The surface that the binder covered on the carbon storage regulator of Pseudomonadota was largely nonpolar, built from β-strands, neighbouring proline-containing loops and a short stretch of helix, with several charged residues among them. All structures and outcomes described here were predicted by computation, and none was measured.

Target sequence: MLILTRRSGQSIRLMPDPGLDPATPIGDLFRGGPIQIYVWYMDEDRLRLGIEAPAKIVVLRDELLAKKR

Starting nanobody (VHH): QVQLQESGGGLVMTGGSLRLSCAVSGRNLDLYVVAWFRQAPGKEREFVSGMILYYELTYSADSVKDRFTISRDKTKNTVYLQMNSLKPEDTAVYYCAAVKVGRYLDLGDIGMYTYWGQGTQVTVSS

Modelled complex:
Amino acid sequence: MLILTRRSGQSIRLMPDPGLDPATPIGDLFRGGPIQIYVWYMDEDRLRLGIEAPAKIVVLRDELLAKKR
Amino acid sequence: QVQLQESGGGLVMTGGSLRLSCAVSGRNLDLYVVAWFRQAPGKEREFVSGMILYYELTYSADSVKDRFTISRDKTKNTVYLQMNSLKPEDTAVYYCAAVKVGRYLDLGDIGMYTYWGQGTQVTVSS
């Protein structure tokens, strides 16, 4: 489980592992269970998140994203 | 296995531009993240900019995001850092780093990266 702190306006990204066979049926991806997101209140500025995801789903912290596309 | 070789460092005046190159060798390079770090004298090595090669998704530190652009050339297996509007505080040794995409990504986490180049010096004079 990935544990992190988020502030208002921050996010995470979930994306397929680059090595995932594109032909994999989506149901097979979740055979080990769902994506589960736990939320705890920390204070007025912060939330704590716990993220469980299938092995072939990459969880990315994105606070370093460039604004240009 | 991945090997990295930086080039393109040098001396440049404030306001100038420089392009760094990171030649990347290995198999299945699209399975990797490639990033630039820098280390100024007396300071810790810090994240500059990175790319998830498969998605060509880029991330840059706030201090450089409007001046530096990371890009790649698939045909040459090379990742570039275009540095514009250079300032004296950009003076540092610039390192190319790589890691195979894993389950949890934080591109700014220096401890995530397993492959490193030798570094190339960038000096910005007043």

Residues were numbered sequentially along each chain, not by an antibody scheme. In the binder's CDR3, R103 and L105 formed backbone hydrogen bonds with the target strand at V59 and R61. CDR1 and CDR2 covered target P18, while CDR2 also reached target M15, L60 and L64. Each design was made from the best one so far, called the baseline, and all changes were in the binder.

## Design 1: Y55W, G102V, R103L

Y55 had rested on target M15 and hydrogen-bonded to the P16 backbone, G102 had grazed target V58, and R103 had bonded to the backbone of target A53 and V59. The design ranked far worse and gave no reliable pose. Tryptophan and leucine may have forfeited side-chain hydrogen bonds.

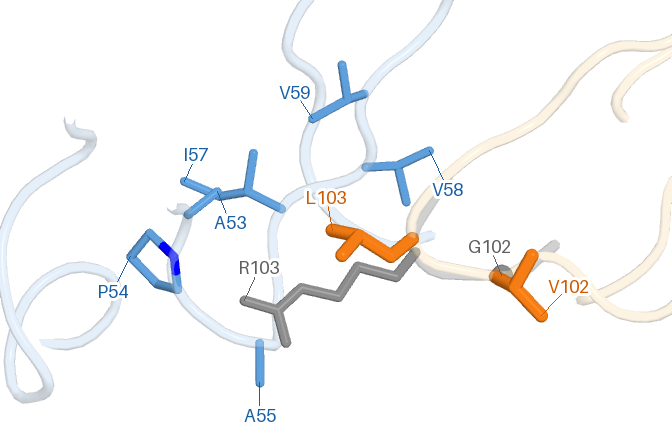
R103L and G102V, with old side chains in gray and new in orange, beside target A53, V58 and V59 in blue. In every panel, a dashed line is a polar contact in that particular model; only those that persist from model to model count as bonds in the text.

## Design 2: L31F, Y55H, T58S

In CDR1, L31 had lain against target P18; in CDR2, Y55 had engaged target M15 and P16, and T58 had brushed target L65 and A66. This combination scored below the baseline. Its placement was uncertain, though histidine plausibly covered methionine less well than tyrosine.

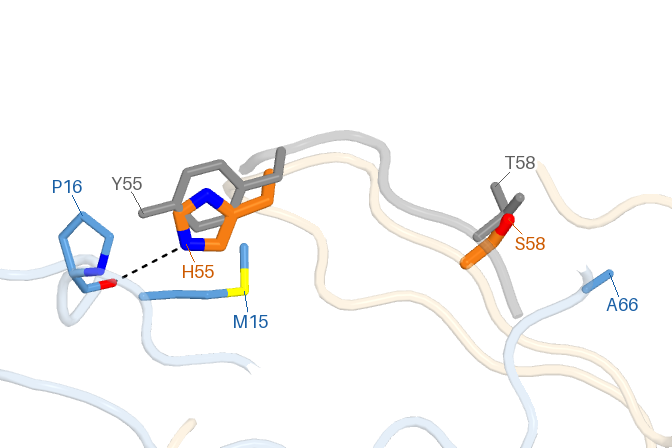
Y55H and T58S with target M15, P16 and A66.

## Design 3: D30Q, L31W, L107R

L31 and, marginally, D30 had contacted target P18, while L107 in CDR3 had just reached target L60. The changes were predicted to destabilize the complex greatly. No dependable pose emerged to show why.

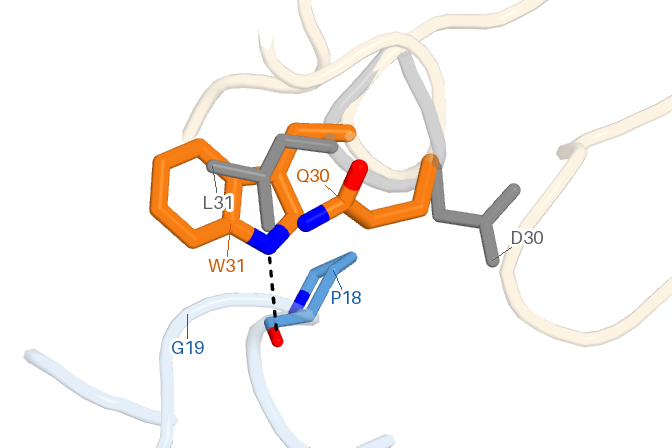
L31W and D30Q near target P18 and G19.

## Design 4: L31Y, Y104W, L107Y

Larger aromatics replaced L31 on target P18, Y104 on target L2 and V59, and L107 at the fringe of target L60. The modelled interaction became much weaker. Crowding was a possible cause, but the binder could not be placed with confidence.

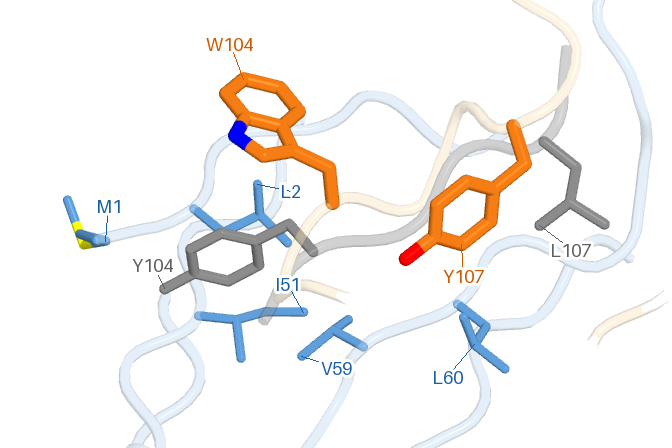
Y104W and L107Y with target L2, V59 and L60.

## Design 5: D30N, L57F, V101G

D30 had skimmed target P18, and L57 in CDR2 target R13, M15 and L60, whereas V101 in CDR3 had sat against target P18 and V58. The design ranked much lower, without a trustworthy pose. Glycine may have left the surface beneath position 101 uncovered.

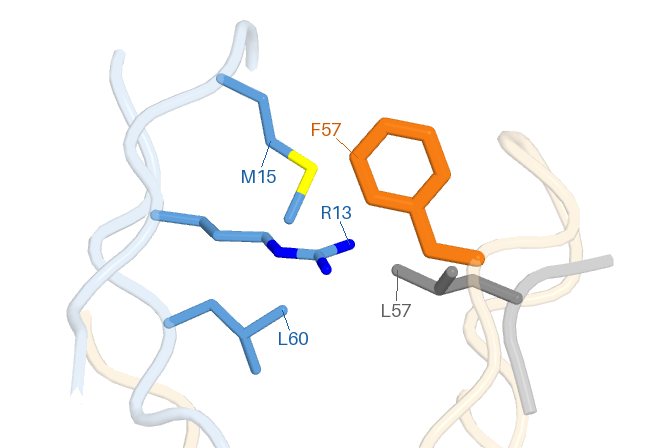
L57F among target R13, M15 and L60.

## Design 6: L57I, Y59Q, K100R

L57 had lightly touched target R13, M15 and L60, Y59 in CDR2 had covered target L60, L64 and L65, and K100 in CDR3 had lacked a steady partner. The design ranked better and became the baseline. I57 settled on target M15, Q59 hydrogen-bonded to the target R61 backbone while still contacting L64, and R100 formed a salt bridge with target D17. Together these gains apparently outweighed a lost backbone bond between binder S60 and target L64.

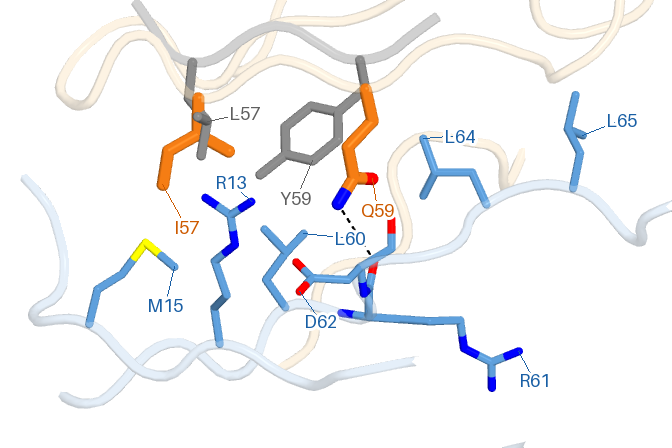
Y59Q and L57I with target M15, R61 and L64.

## Design 7: I57D, Q59Y, L105V

I57 had contacted target M15, Q59 target R61 and L64, and L105 the target strand from V58 to R61. The result scored far below the new baseline. D57 paired with target R13, Y59 lay on target L60 and L65, and V105 kept the strand contacts, but binder R103 lost its contact with target A55. The new salt bridge apparently could not offset the lost packing and Q59 hydrogen bond.

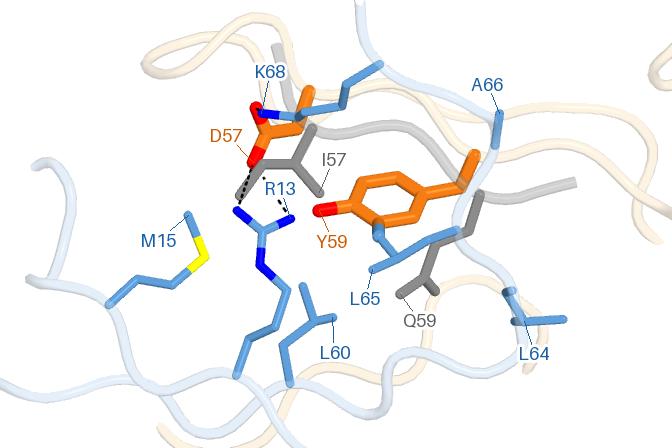
Q59Y and I57D with target R13, M15, L60 and L65.

## Design 8: Y55G, I57K, R103A

Y55 and I57 had shared target M15, Y55 also bonding to P16, and R103 had met target A55 and V59. A large destabilization was predicted. The pose was unresolved, but removing two large side chains probably sacrificed buried surface.

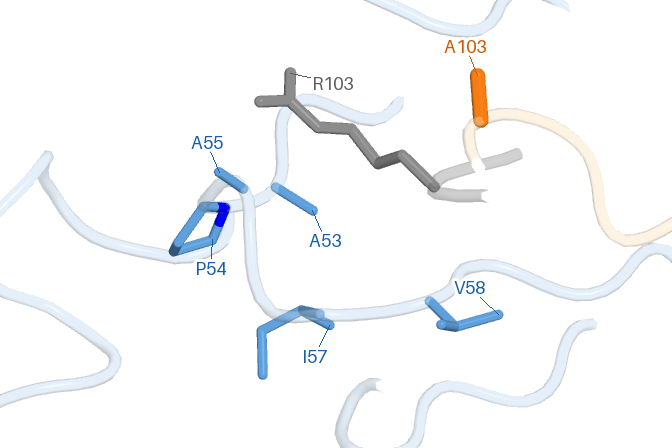
R103A, laid onto the earlier design's pose, beside target A53, P54 and A55.

## Design 9: L31R, Y54K, Q59Y

L31 and the CDR2 residue Y54 had both leaned on target P18, and Q59 had engaged target R61 and L64. The design ranked lower. R31 moved to target G19, K54 stayed on P18, and Y59 met target E63. Binder I52 gained contact with target M15, but R100 lost its salt bridge, which may have contributed along with the missing Q59 hydrogen bond.

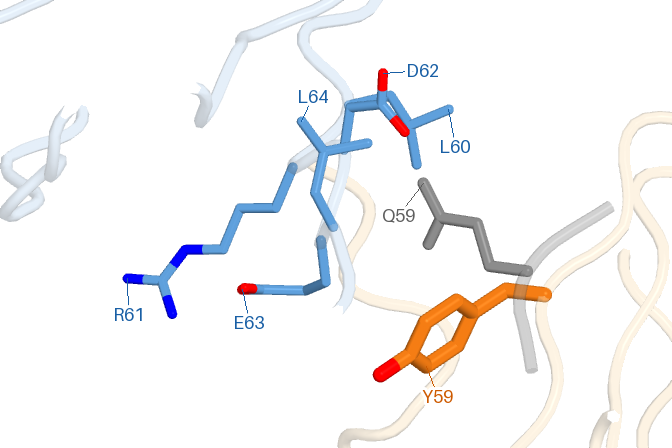
Q59Y beside target R61, E63 and L64.

## Design 10: L31M, R103I, L105M

L31 had covered target P18, while R103 and L105 had paired with the target strand, their side chains on A55, V58 and L60. The modelled interaction weakened sharply, leaving no credible pose. Although all three replacements were nonpolar, their shapes may have fitted poorly.

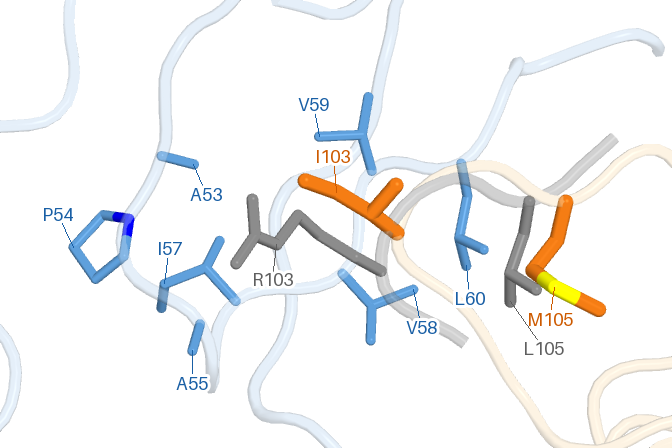
R103I and L105M with target A55, V58, V59 and L60.

## Design 11: D106T, L107D

D106 in CDR3 had formed a salt bridge with target R61, and L107 had grazed target L60. Moving the acid along by one position ranked far worse. The binder shifted: T106 made a backbone hydrogen bond with target R61, D107 found no steady partner, and L105 lost both its contact with target V58 and its backbone bond to R61. Q59 gained contacts at target L64 and L65, but the original pair had probably helped keep CDR3 aligned.

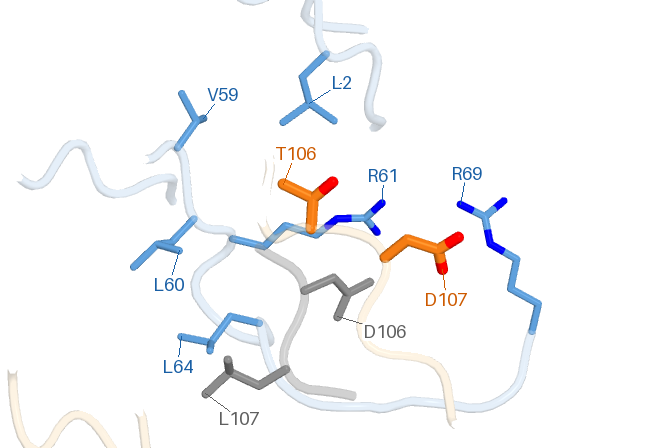
D106T and L107D near target L60 and R61.

## Design 12: I52V, Y55W, Y104S

I52 in CDR2 had touched target L60, Y55 target M15 and P16, and Y104 target L2 and V59. The design scored below the baseline. V52 lost steady contact, S104 retained only target L2, and W55 spread over target M15, P16 and P18 without tyrosine's hydrogen bond. These losses seemingly outweighed a new bond from R103 to the backbone of target I57.

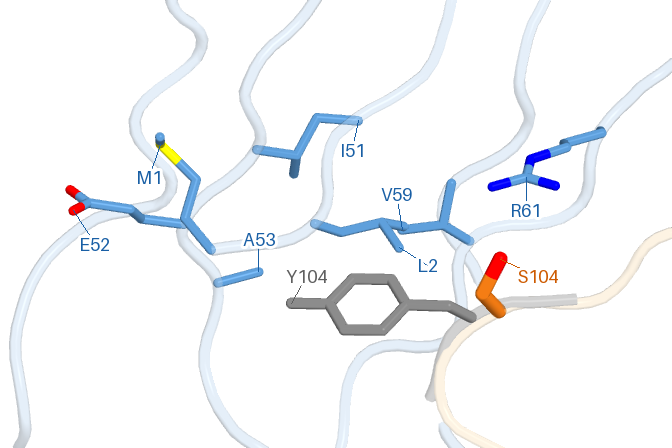
Y104S with target M1, L2 and V59.

## Design 13: I57L, R100G, R103S

I57 had rested on target M15, R100 had paired with target D17, and R103 had contacted target A55 and V59. The changes were predicted to be strongly destabilizing. No reliable pose was obtained, although glycine could not have kept the salt bridge.

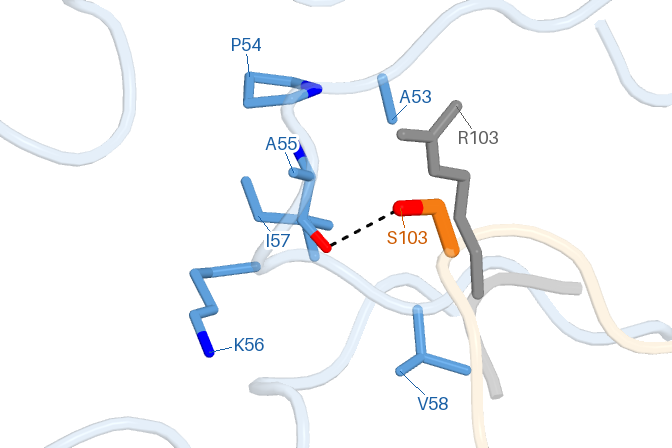
R103S beside target A53, P54 and A55.

## Design 14: Q59L, V101W

Q59 had engaged target R61 and L64, and V101 had lain against target P18 and V58. This pair ranked far lower, with an uncertain pose. Leucine lacked glutamine's hydrogen-bonding amide, and tryptophan may have been too large for its site.

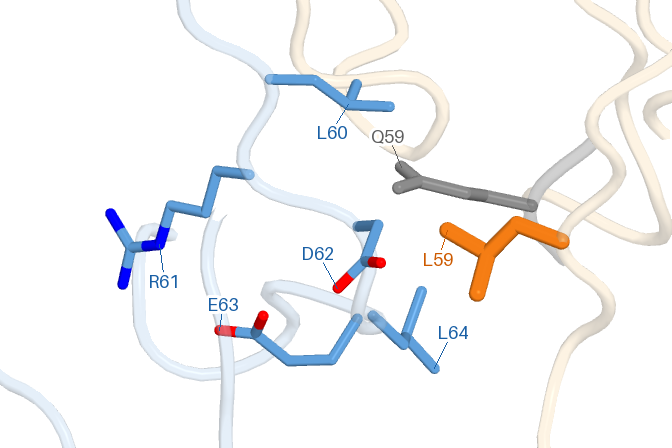
Q59L near target R61 and L64.

## Design 15: Y54K, I57D

Charged residues replaced Y54, on target P18, and I57, on target M15. The modelled interaction got weaker. K54 kept target P18 and bonded to its backbone, Y55 also reached that proline, and D57 formed a salt bridge with target R13. However, position 57 left target M15 and binder I52 left target L60, suggesting that nonpolar packing mattered more here than added polar contacts.

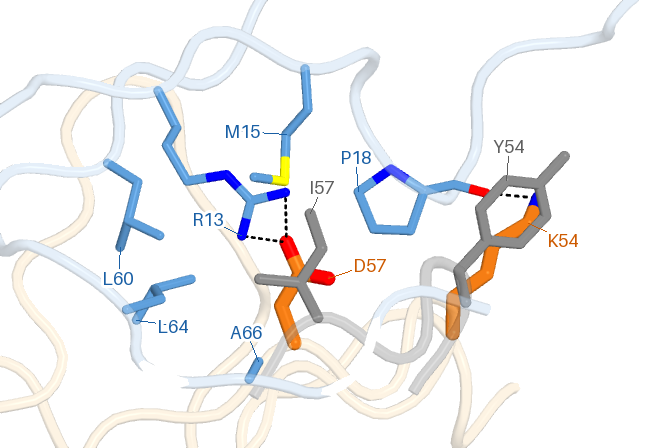
I57D and Y54K with target R13, M15, P18 and L60.

## Design 16: V101T, G102I

V101 had contacted target P18 and V58, and G102 had only skimmed V58. The design scored above the baseline, and both changes were carried forward. The contacts stayed the same and did not explain the gain. Threonine preserved valine's branched shape, and isoleucine may have stiffened the loop.

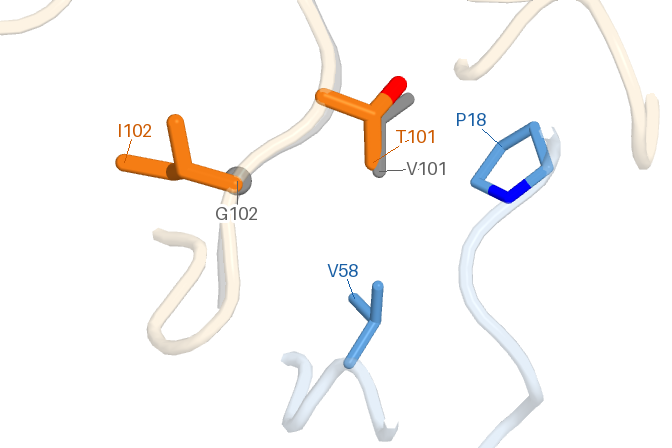
V101T and G102I beside target P18 and V58.

## Design 17: Q59Y, I102G

Two positions reverted to their starting residues: Q59 had engaged target R61 and L64, and I102 had brushed target V58. The design ranked worse than the new baseline. Y59 lay against target E63 without the bond to R61, and G102 remained marginal. Either the missing bond or a more flexible loop could have been responsible.

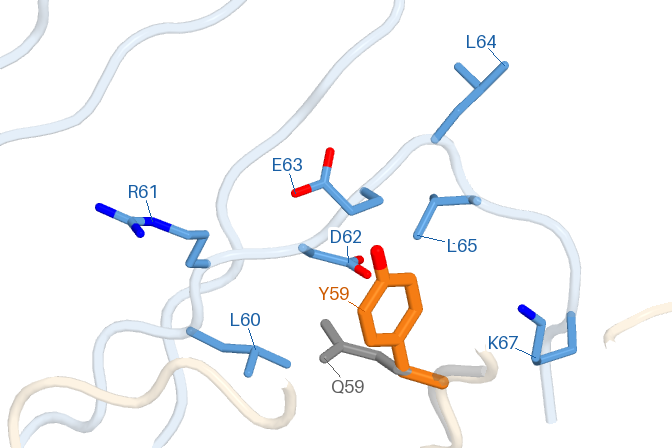
Q59Y with target R61, E63 and L64.

## Design 18: T58M, T101E

T58 had just reached target L65, while T101 had sat on target P18 and V58. The complex was predicted to be far less stable, and its pose was doubtful. A carboxylate facing proline and valine would probably have been costly to bury.

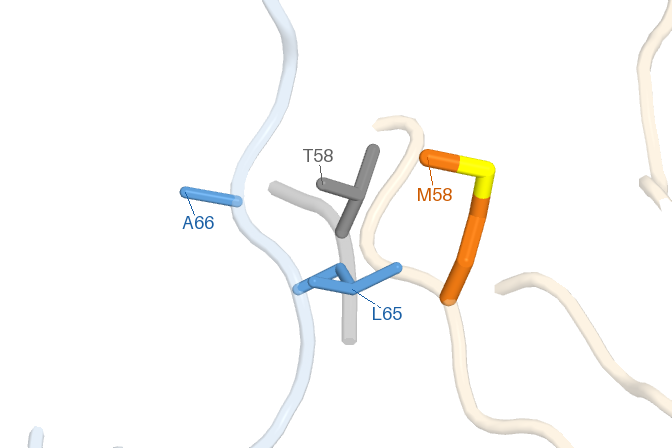
T58M near target L65 and A66.

## Design 19: T58Q, G111S, M112Q

T58 had lightly touched target L65, and neither G111 nor M112 in CDR3 had held a lasting contact. The design ranked higher, and its changes were kept. None of the new residues touched the target steadily, so the contacts offered no explanation.

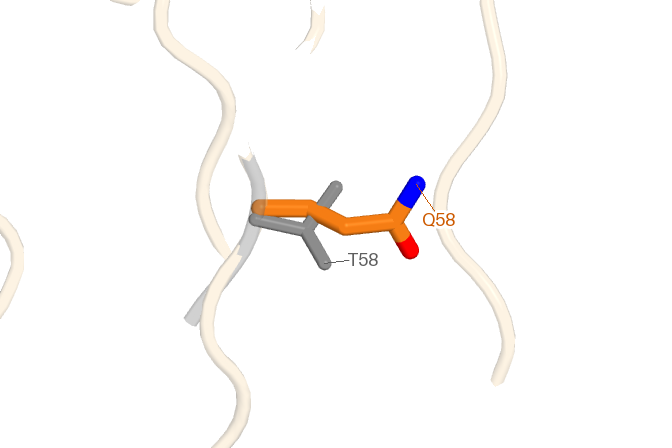
T58Q, with no target residue close enough to be drawn.

## The resulting interface

Design 19 was the best overall, carrying L57I, T58Q, Y59Q, K100R, V101T, G102I, G111S and M112Q. It ranked far better than the starting nanobody, and its interface was predicted with moderate confidence.

Final sequence: QVQLQESGGGLVMTGGSLRLSCAVSGRNLDLYVVAWFRQAPGKEREFVSGMILYYEIQQSADSVKDRFTISRDKTKNTVYLQMNSLKPEDTAVYYCAAVRTIRYLDLGDISQYTYWGQGTQVTVSS

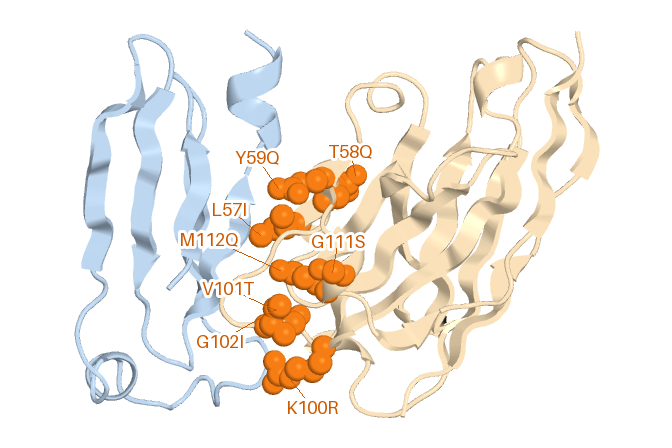
The final complex, with the target in pale blue, the binder in pale orange and side chains that differ from the start as orange spheres.

Because changes always came in groups, preferences at single positions remained inferences. The predictions favored a CDR3 paired through its backbone with target V59 and R61, with arginine at 103 along the target A53–A55 loop, tyrosine at 104 over target L2 and V59, and leucine at 105 on target V58 and L60. On either side, they favored R100 and D106 opposite target D17 and R61, and a small branched residue at 101. In the other loops they favored nonpolar cover, with L31 and Y54 on target P18, I52 on target L60, and Y55 and I57 on target M15, supported by hydrogen bonds from Y55 and Q59 to the target backbone.

The predictions disfavored designs that replaced L31, Y55 or R103, displaced the acid at 106, or exchanged Q59 for tyrosine or leucine. They also went against those with glycine or tryptophan at 101, or with a charge at 54, 57 or 101, where the binder faced nonpolar target surface.